User: How does this starting nanobody sit on its target, a glutaredoxin from Candidatus Nanohalobia?

Target: MSEEIEVFTTPTCPYCTKIKKWLDENNHSYKEHNVGEDKEQAKRMIQRTGQRGVPQTFIGDETVLGFQPDKIEKAIQKEIES

Starting nanobody: QVQLVESGGGLVQAGGSLRLSCAASGNISNIRTMGWYRQTPGSQRELVATIDLSRLLPAGNTNYVDSVKGRFTISGDNAKNTVYLQMSSLKPEDTAVYYCNLHQYDLRYYIMYFYWGQGTQVTVSS

Backbone model:
């Protein structure tokens, strides 16, 4: 029922700042992976999605590329109902 | 395809200064930010300084990790797609490989691609 949200970011990415602010304002808990500093999480992100850009949001088995809050909310709702 | 080439590293005595350079080439349209990270053996990379290379402002916004504030200065030359890190009052704990970093936006996904240079060694002797 509960799903862990993971957000892959770098400190200098404006879209990463926006997605974290959106998650905070909407009361979604998440674990942040700073892929500028954490090479292992950068590899995991790229292996799972084939994409090297940030932000990326993992919600259980779902992934959302970039700052797309409508898709993140839809993915969160889907994981709650499954 | 973006290439980043760092230069200016070396050995310096504590209290000394170095100036690092990083030049970007290749498909360098839509650059948003450039910056510097550093890494010591056995540790993750640490963000050191960033600069916003917006062409709307003569001087981009800068940010620094607390441990280098007042000692390091990042600056940019937008015409050459180059950033500099002026390091002053160097301490042995500043010894690291310094990596240049670049973020480039992609309008397709509201996403930022990031790229790394090969790194340049800075060694500060006591």

Advisor: It has no reliable placement on the target. All structures and binding outcomes here are computed predictions, not measurements. Residues are numbered sequentially along each chain, without an antibody scheme. Each step mutates the binder and is compared with the parent, the best design so far.

User: Is the I111L+Y113D+F114Y variant expected to keep, gain or lose binding?

Advisor: It is predicted to lose binding, so the starting design stays. These CDR3 mutations reshape an aliphatic side chain, replace a ring with an acid and add a hydroxyl. Neither design docks reliably, so contacts cannot explain the loss.

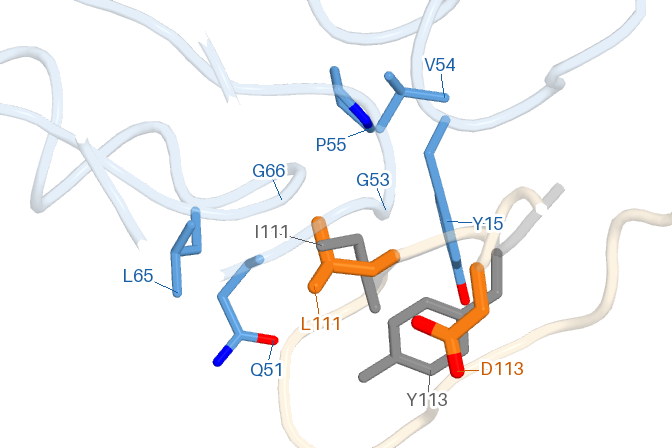
I111L and Y113D, with old side chains in gray, new ones in orange and target residues, including Y15, G53, V54 and L65, in blue. Each close-up shows one of several predicted models, with close polar atoms joined by dashes; a bond that most other predictions lack is treated as absent in the text.

User: If the binder carries R32P+T50Y+Y110E, does its binding get stronger?

Advisor: No, it is predicted to weaken, and the parent stays. Proline restricts the CDR1 backbone, tyrosine adds bulk to CDR2 and glutamate adds charge to CDR3. With the placement still uncertain, the cause is unclear.

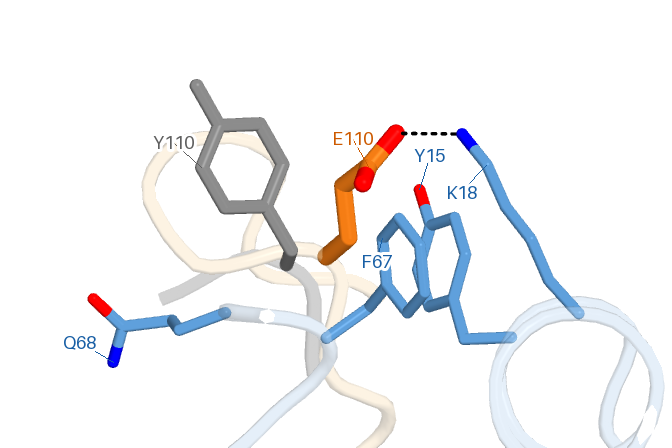
Y110E with target residues Y15, K18, F67 and Q68.

User: Weaker or stronger: the binder with Y105D?

Advisor: Stronger, by prediction, and it becomes the parent. The nanobody now takes a defined position, with D105 in CDR3 hydrogen-bonding to and resting against target Y15. A short carboxylate may suit that tyrosine's hydroxyl better than another bulky ring does.

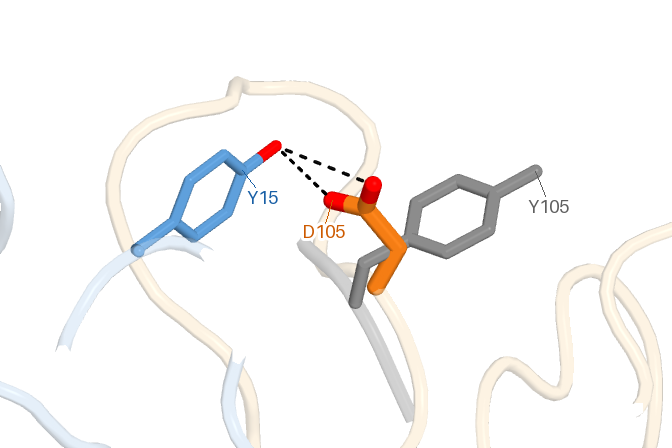
Y105D with target residue Y15.

User: Should Y110L keep, gain or lose binding?

Advisor: It is expected to keep about the same binding, so it is not adopted. Like tyrosine, leucine at this CDR3 position lies against target F67 and pairs with its backbone. It adds contact with target Y15, while the backbone of binder L47 loses its hydrogen bond to target E37. The ring appears dispensable here.

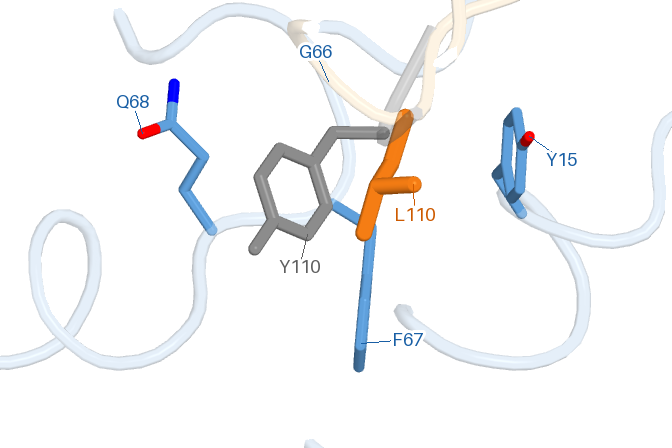
Y110L with target residues Y15, G66, F67 and Q68.

User: Would T33I+D105W+Y109S make binding stronger?

Advisor: No, predicted binding weakens greatly, and the variant is dropped. In the parent, T33 touches target T12, D105 bonds to target Y15, and Y109 has no steady partner. The variant has no dependable placement. Putting a large ring back at 105 is a plausible cause, though the mutations are not separated.

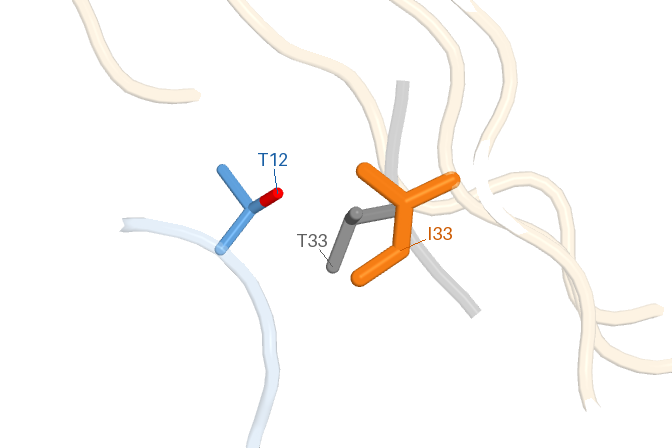
T33I with target residue T12.

User: Is the binder weaker or stronger with Y113W?

Advisor: Stronger in the prediction, so Y113W joins Y105D in the parent. The CDR3 tyrosine lies against target loop residues R52 and G53, and tryptophan also reaches Q51. Binder F114 gains a backbone hydrogen bond with target R52 and contact with G53, suggesting that the broader ring helps seat this stretch.

Elsewhere, binder R45 gains a bond to the backbone of target V35, binder T33 eases away from target T12, and binder Y37 and L47 lose contacts with target E37.

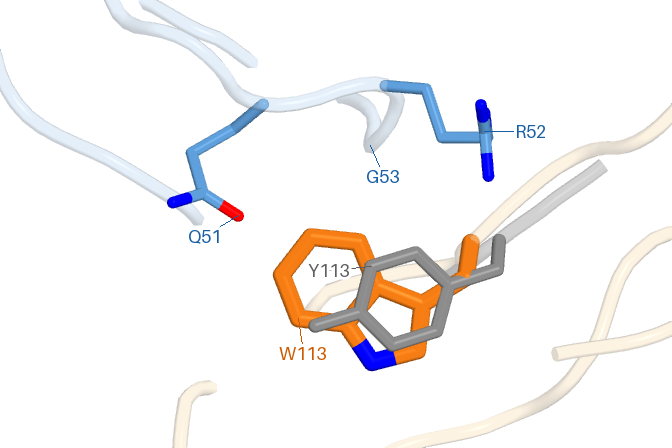
Y113W with target residues Q51, R52 and G53.

User: Is D105E+Y110L+F114R likely to keep, gain or lose binding?

Advisor: It is predicted to lose a great deal, and the parent stands. Binder E105 and L110 preserve their predecessors' contacts. The parent's F114 nestles among target V35, M45, R52, G53 and V54, whereas arginine packs only against the valines, although it bonds to the R52 backbone. A charge probably suits this largely nonpolar patch poorly, but the other mutations may contribute.

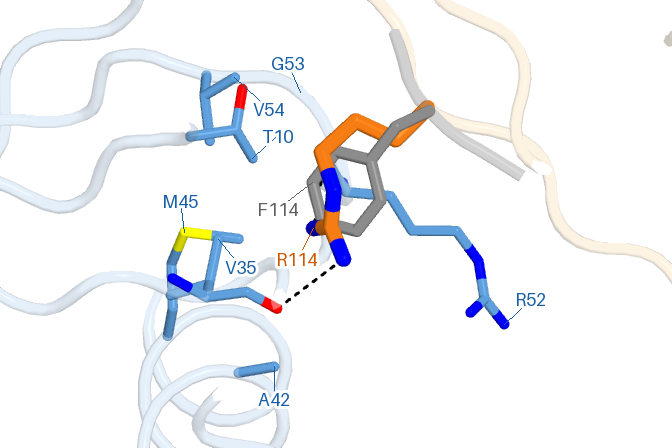
F114R with target residues including V35, M45, R52, G53 and V54.

User: With T33S+H103F+Y110D, does binding get stronger?

Advisor: No, it is computed to be far weaker, so nothing carries forward. The variant no longer settles reliably on the target. In the parent, T33 only grazes target T12, H103 hydrogen-bonds to target T10, and Y110 rests on target Y15 and F67. Phenylalanine cannot make the histidine's bond, and aspartate offers those rings little surface, so either could matter.

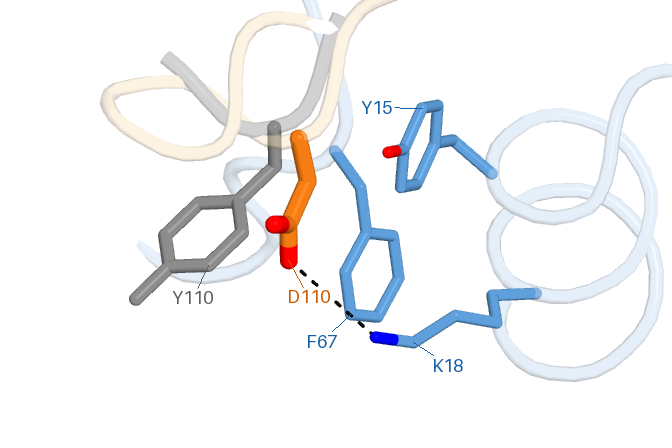
Y110D with target residues Y15, K18 and F67.

User: Weaker or stronger: T50I+Y109G+Y115D?

Advisor: Much weaker, by prediction, and the parent is unchanged. The parent's T50 touches target T12, its Y109 brushes the target from L65 to Q68, and its Y115 has no steady contact. The variant cannot be placed with confidence, which these modest contacts do not readily explain. Glycine might make CDR3 too flexible.

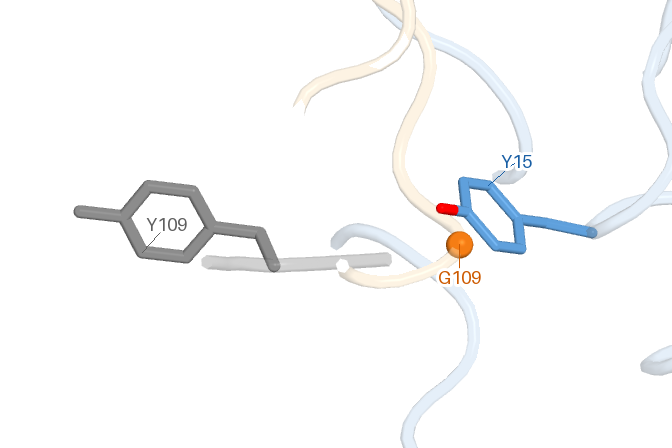
Y109G, with the variant laid onto the parent's pose, and target residue Y15.

User: Does H103R+D105Q+I111V keep, gain or lose binding?

Advisor: It is expected to lose heavily and is set aside. Binder R103 bonds to target T12 in place of T10, Q105 still bonds to target Y15, and V111 adds target L65 to contacts with G53, V54 and G66. Neighboring CDR3 residues gain packing, but framework Y37, Q44 and R45 lose contacts with target G36, D38 and V35, respectively. The longer arginine or the missing negative charge may shift how the binder sits.

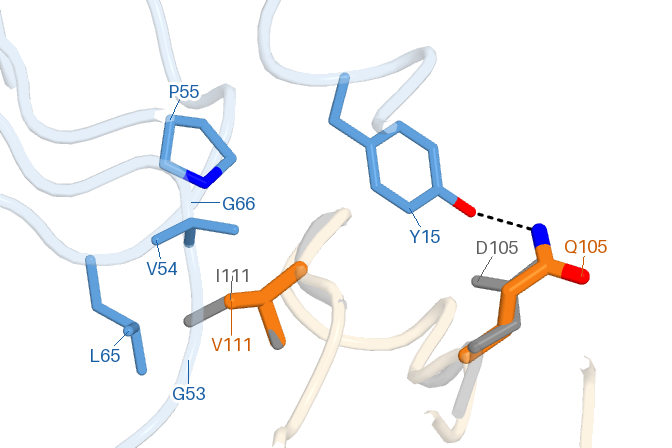
I111V and D105Q with target residues including Y15, G53, V54, L65 and G66.

User: If the binder carries R32T+Y110V+M112Y, does it bind more strongly?

Advisor: No, modelled binding falls sharply, so the parent stays. Binder position 32 gives up a faint touch on target P14, while V110 keeps the tyrosine's contacts. Y112, like methionine, sits against target C13, P14 and Y15 and pairs with the V54 backbone. However, binder F114 slips off target M45, R52 and G53 toward T10 and G36. A rigid ring at 112 may displace it, though that mutation is not isolated.

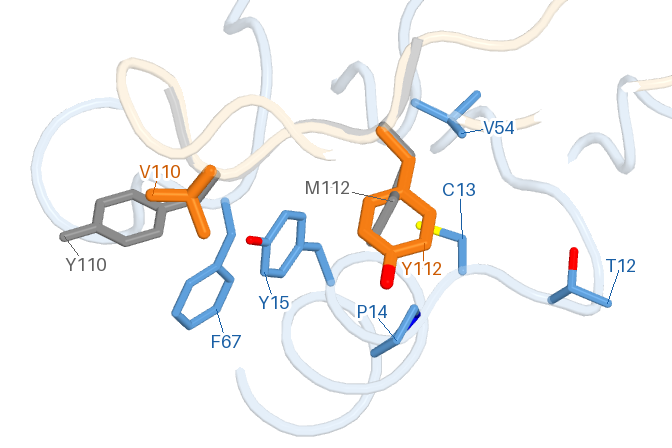
M112Y and Y110V with target residues including C13, P14, Y15, V54 and F67.

User: Is Y110V+F114Q weaker or stronger?

Advisor: Far weaker in the prediction, and it is not kept. Binder V110 again holds the contacts with target Y15 and F67. Q114 bonds to the backbone of target R52 but loses all the phenylalanine's packing. That points to the missing ring at 114, although a cost from valine cannot be excluded.

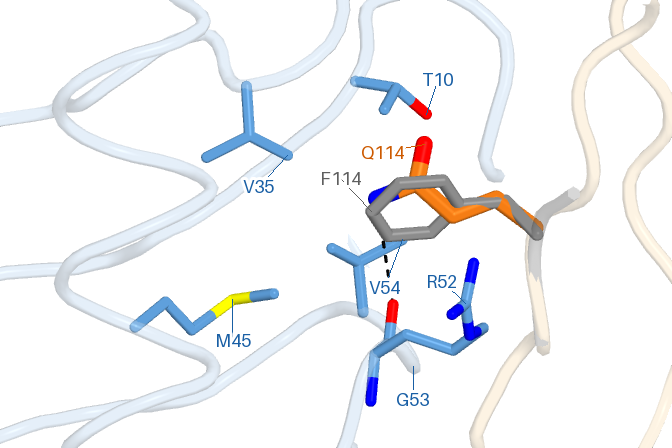
F114Q with target residues including V35, M45, R52, G53 and V54.

User: Is T33I+Y110Q+F114Y expected to keep, gain or lose binding?

Advisor: It is expected to gain, and all three mutations enter the parent. In CDR1, I33 rests against target T12, which threonine only skims. Binder Q110 keeps the packing on target Y15 and F67 and the backbone pairing, and its side chain adds a hydrogen bond to the F67 backbone. Y114 preserves the phenylalanine's contacts.

The gain belongs to the set. T33I and F114Y each appear in an earlier losing combination, so a failed group does not rule out its members.

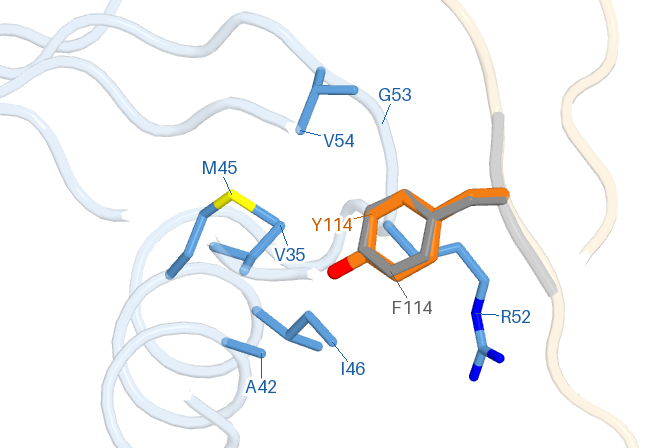
F114Y with target residues including V35, M45, R52, G53 and V54.

User: Would M112I strengthen binding?

Advisor: No, it is predicted to weaken greatly, so methionine stays. Binder M112 fits against target C13, P14 and Y15 while its backbone bonds to target V54. With isoleucine, there is no reliable docking. Branching next to the backbone probably hinders a fit that the longer, flexible methionine allows.

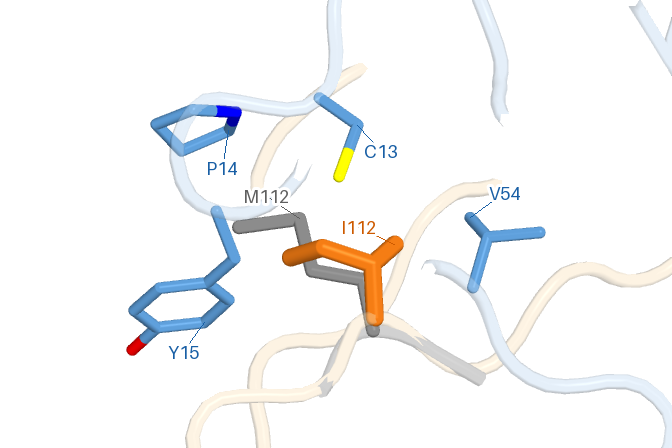
M112I with target residues C13, P14, Y15 and V54.

User: Weaker or stronger: the binder with I111V+W113Y?

Advisor: Neither, as predicted binding is about the same, and the parent is retained. Binder V111 touches target G53, V54, L65 and G66, just as isoleucine does. Y113 keeps target G53 but loses Q51 and R52, and binder Y114 loses its packing on target G53. The contacts do not explain why undoing Y113W costs so little here. Its benefit may depend on the surrounding sequence.

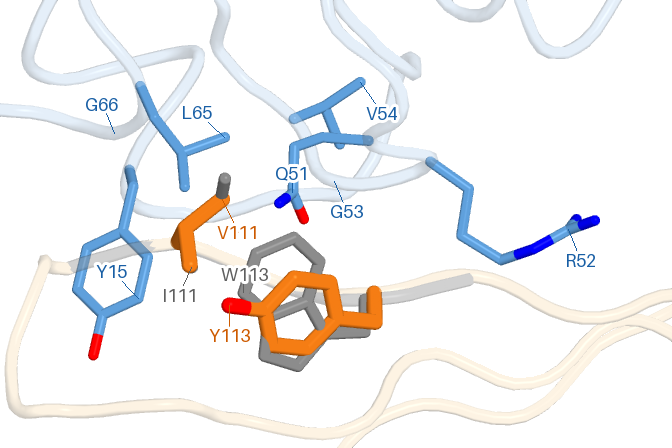
I111V and W113Y with target residues including Q51, R52, G53, V54 and L65.

User: Should Y109M+Y115N keep, gain or lose binding?

Advisor: It is predicted to gain, and both mutations carry forward. Binder Y109 pairs with the backbone of target F67, whereas M109 lies against target L65 and bonds through its own backbone to target Q68. Binder N115 hydrogen-bonds to target R52, which the tyrosine hardly reaches, and framework Y37 regains contact with target E37. A flexible nonpolar chain beside leucine and a small polar one beside arginine both make chemical sense, but their shares are unknown.

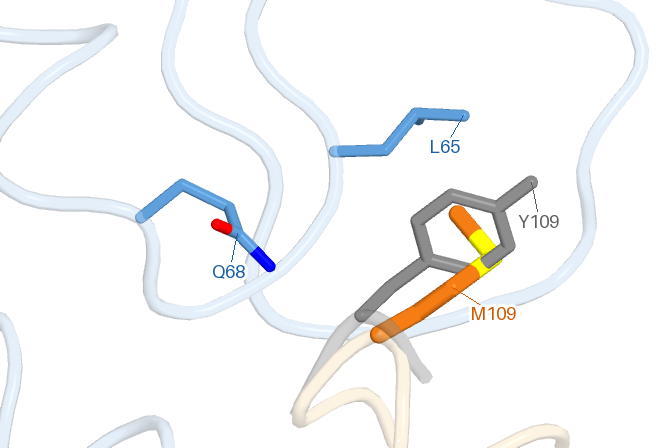
Y109M with target residues L65 and Q68.

User: Which design is best overall?

Advisor: The one carrying T33I+Y105D+Y109M+Y110Q+Y113W+F114Y+Y115N. It has a confidently modelled interface and is predicted to bind far better than the start.

Its sequence: QVQLVESGGGLVQAGGSLRLSCAASGNISNIRIMGWYRQTPGSQRELVATIDLSRLLPAGNTNYVDSVKGRFTISGDNAKNTVYLQMSSLKPEDTAVYYCNLHQDDLRMQIMWYNWGQGTQVTVSS

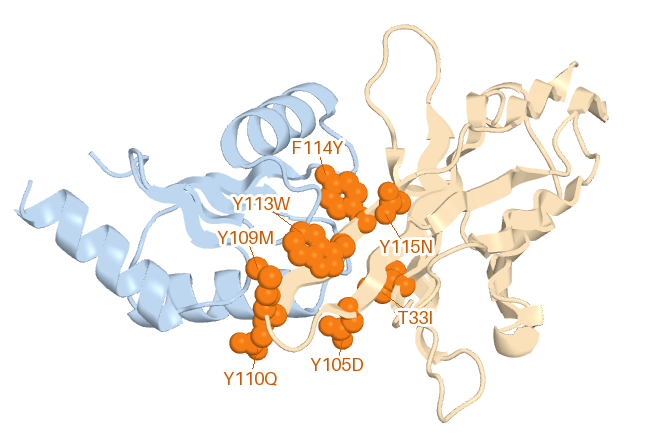
The whole final complex, with the target in pale blue, the binder in pale orange and side chains that differ from the start as orange spheres.

User: What does this target want from a binder?

Advisor: The predictions favor a CDR3 whose backbone pairs with target F67, V54 and R52 through binder positions 110, 112 and 114. Single mutations support aspartate at 105 for target Y15, methionine at 112 against target C13 to Y15, and tryptophan at 113 over target Q51 to G53, although tyrosine does about as well there later, alongside V111.

Evidence from combinations favors an aromatic ring at binder 114 beside target V35 and M45, an aliphatic residue at 111, and histidine at 103 for target T10. It also supports nonpolar side chains at binder 33 and 109 and hydrogen-bonding amides at 110 and 115. Framework Y37, Q39, R45 and L47 extend the interface along target G36 to K39.

The predictions argue most directly against isoleucine at binder 112. Less certainly, because these changes come with others, they disfavor a ring at 112, arginine or glutamine at 114, an acid at 110, glycine or serine at 109, and replacing H103 or D105.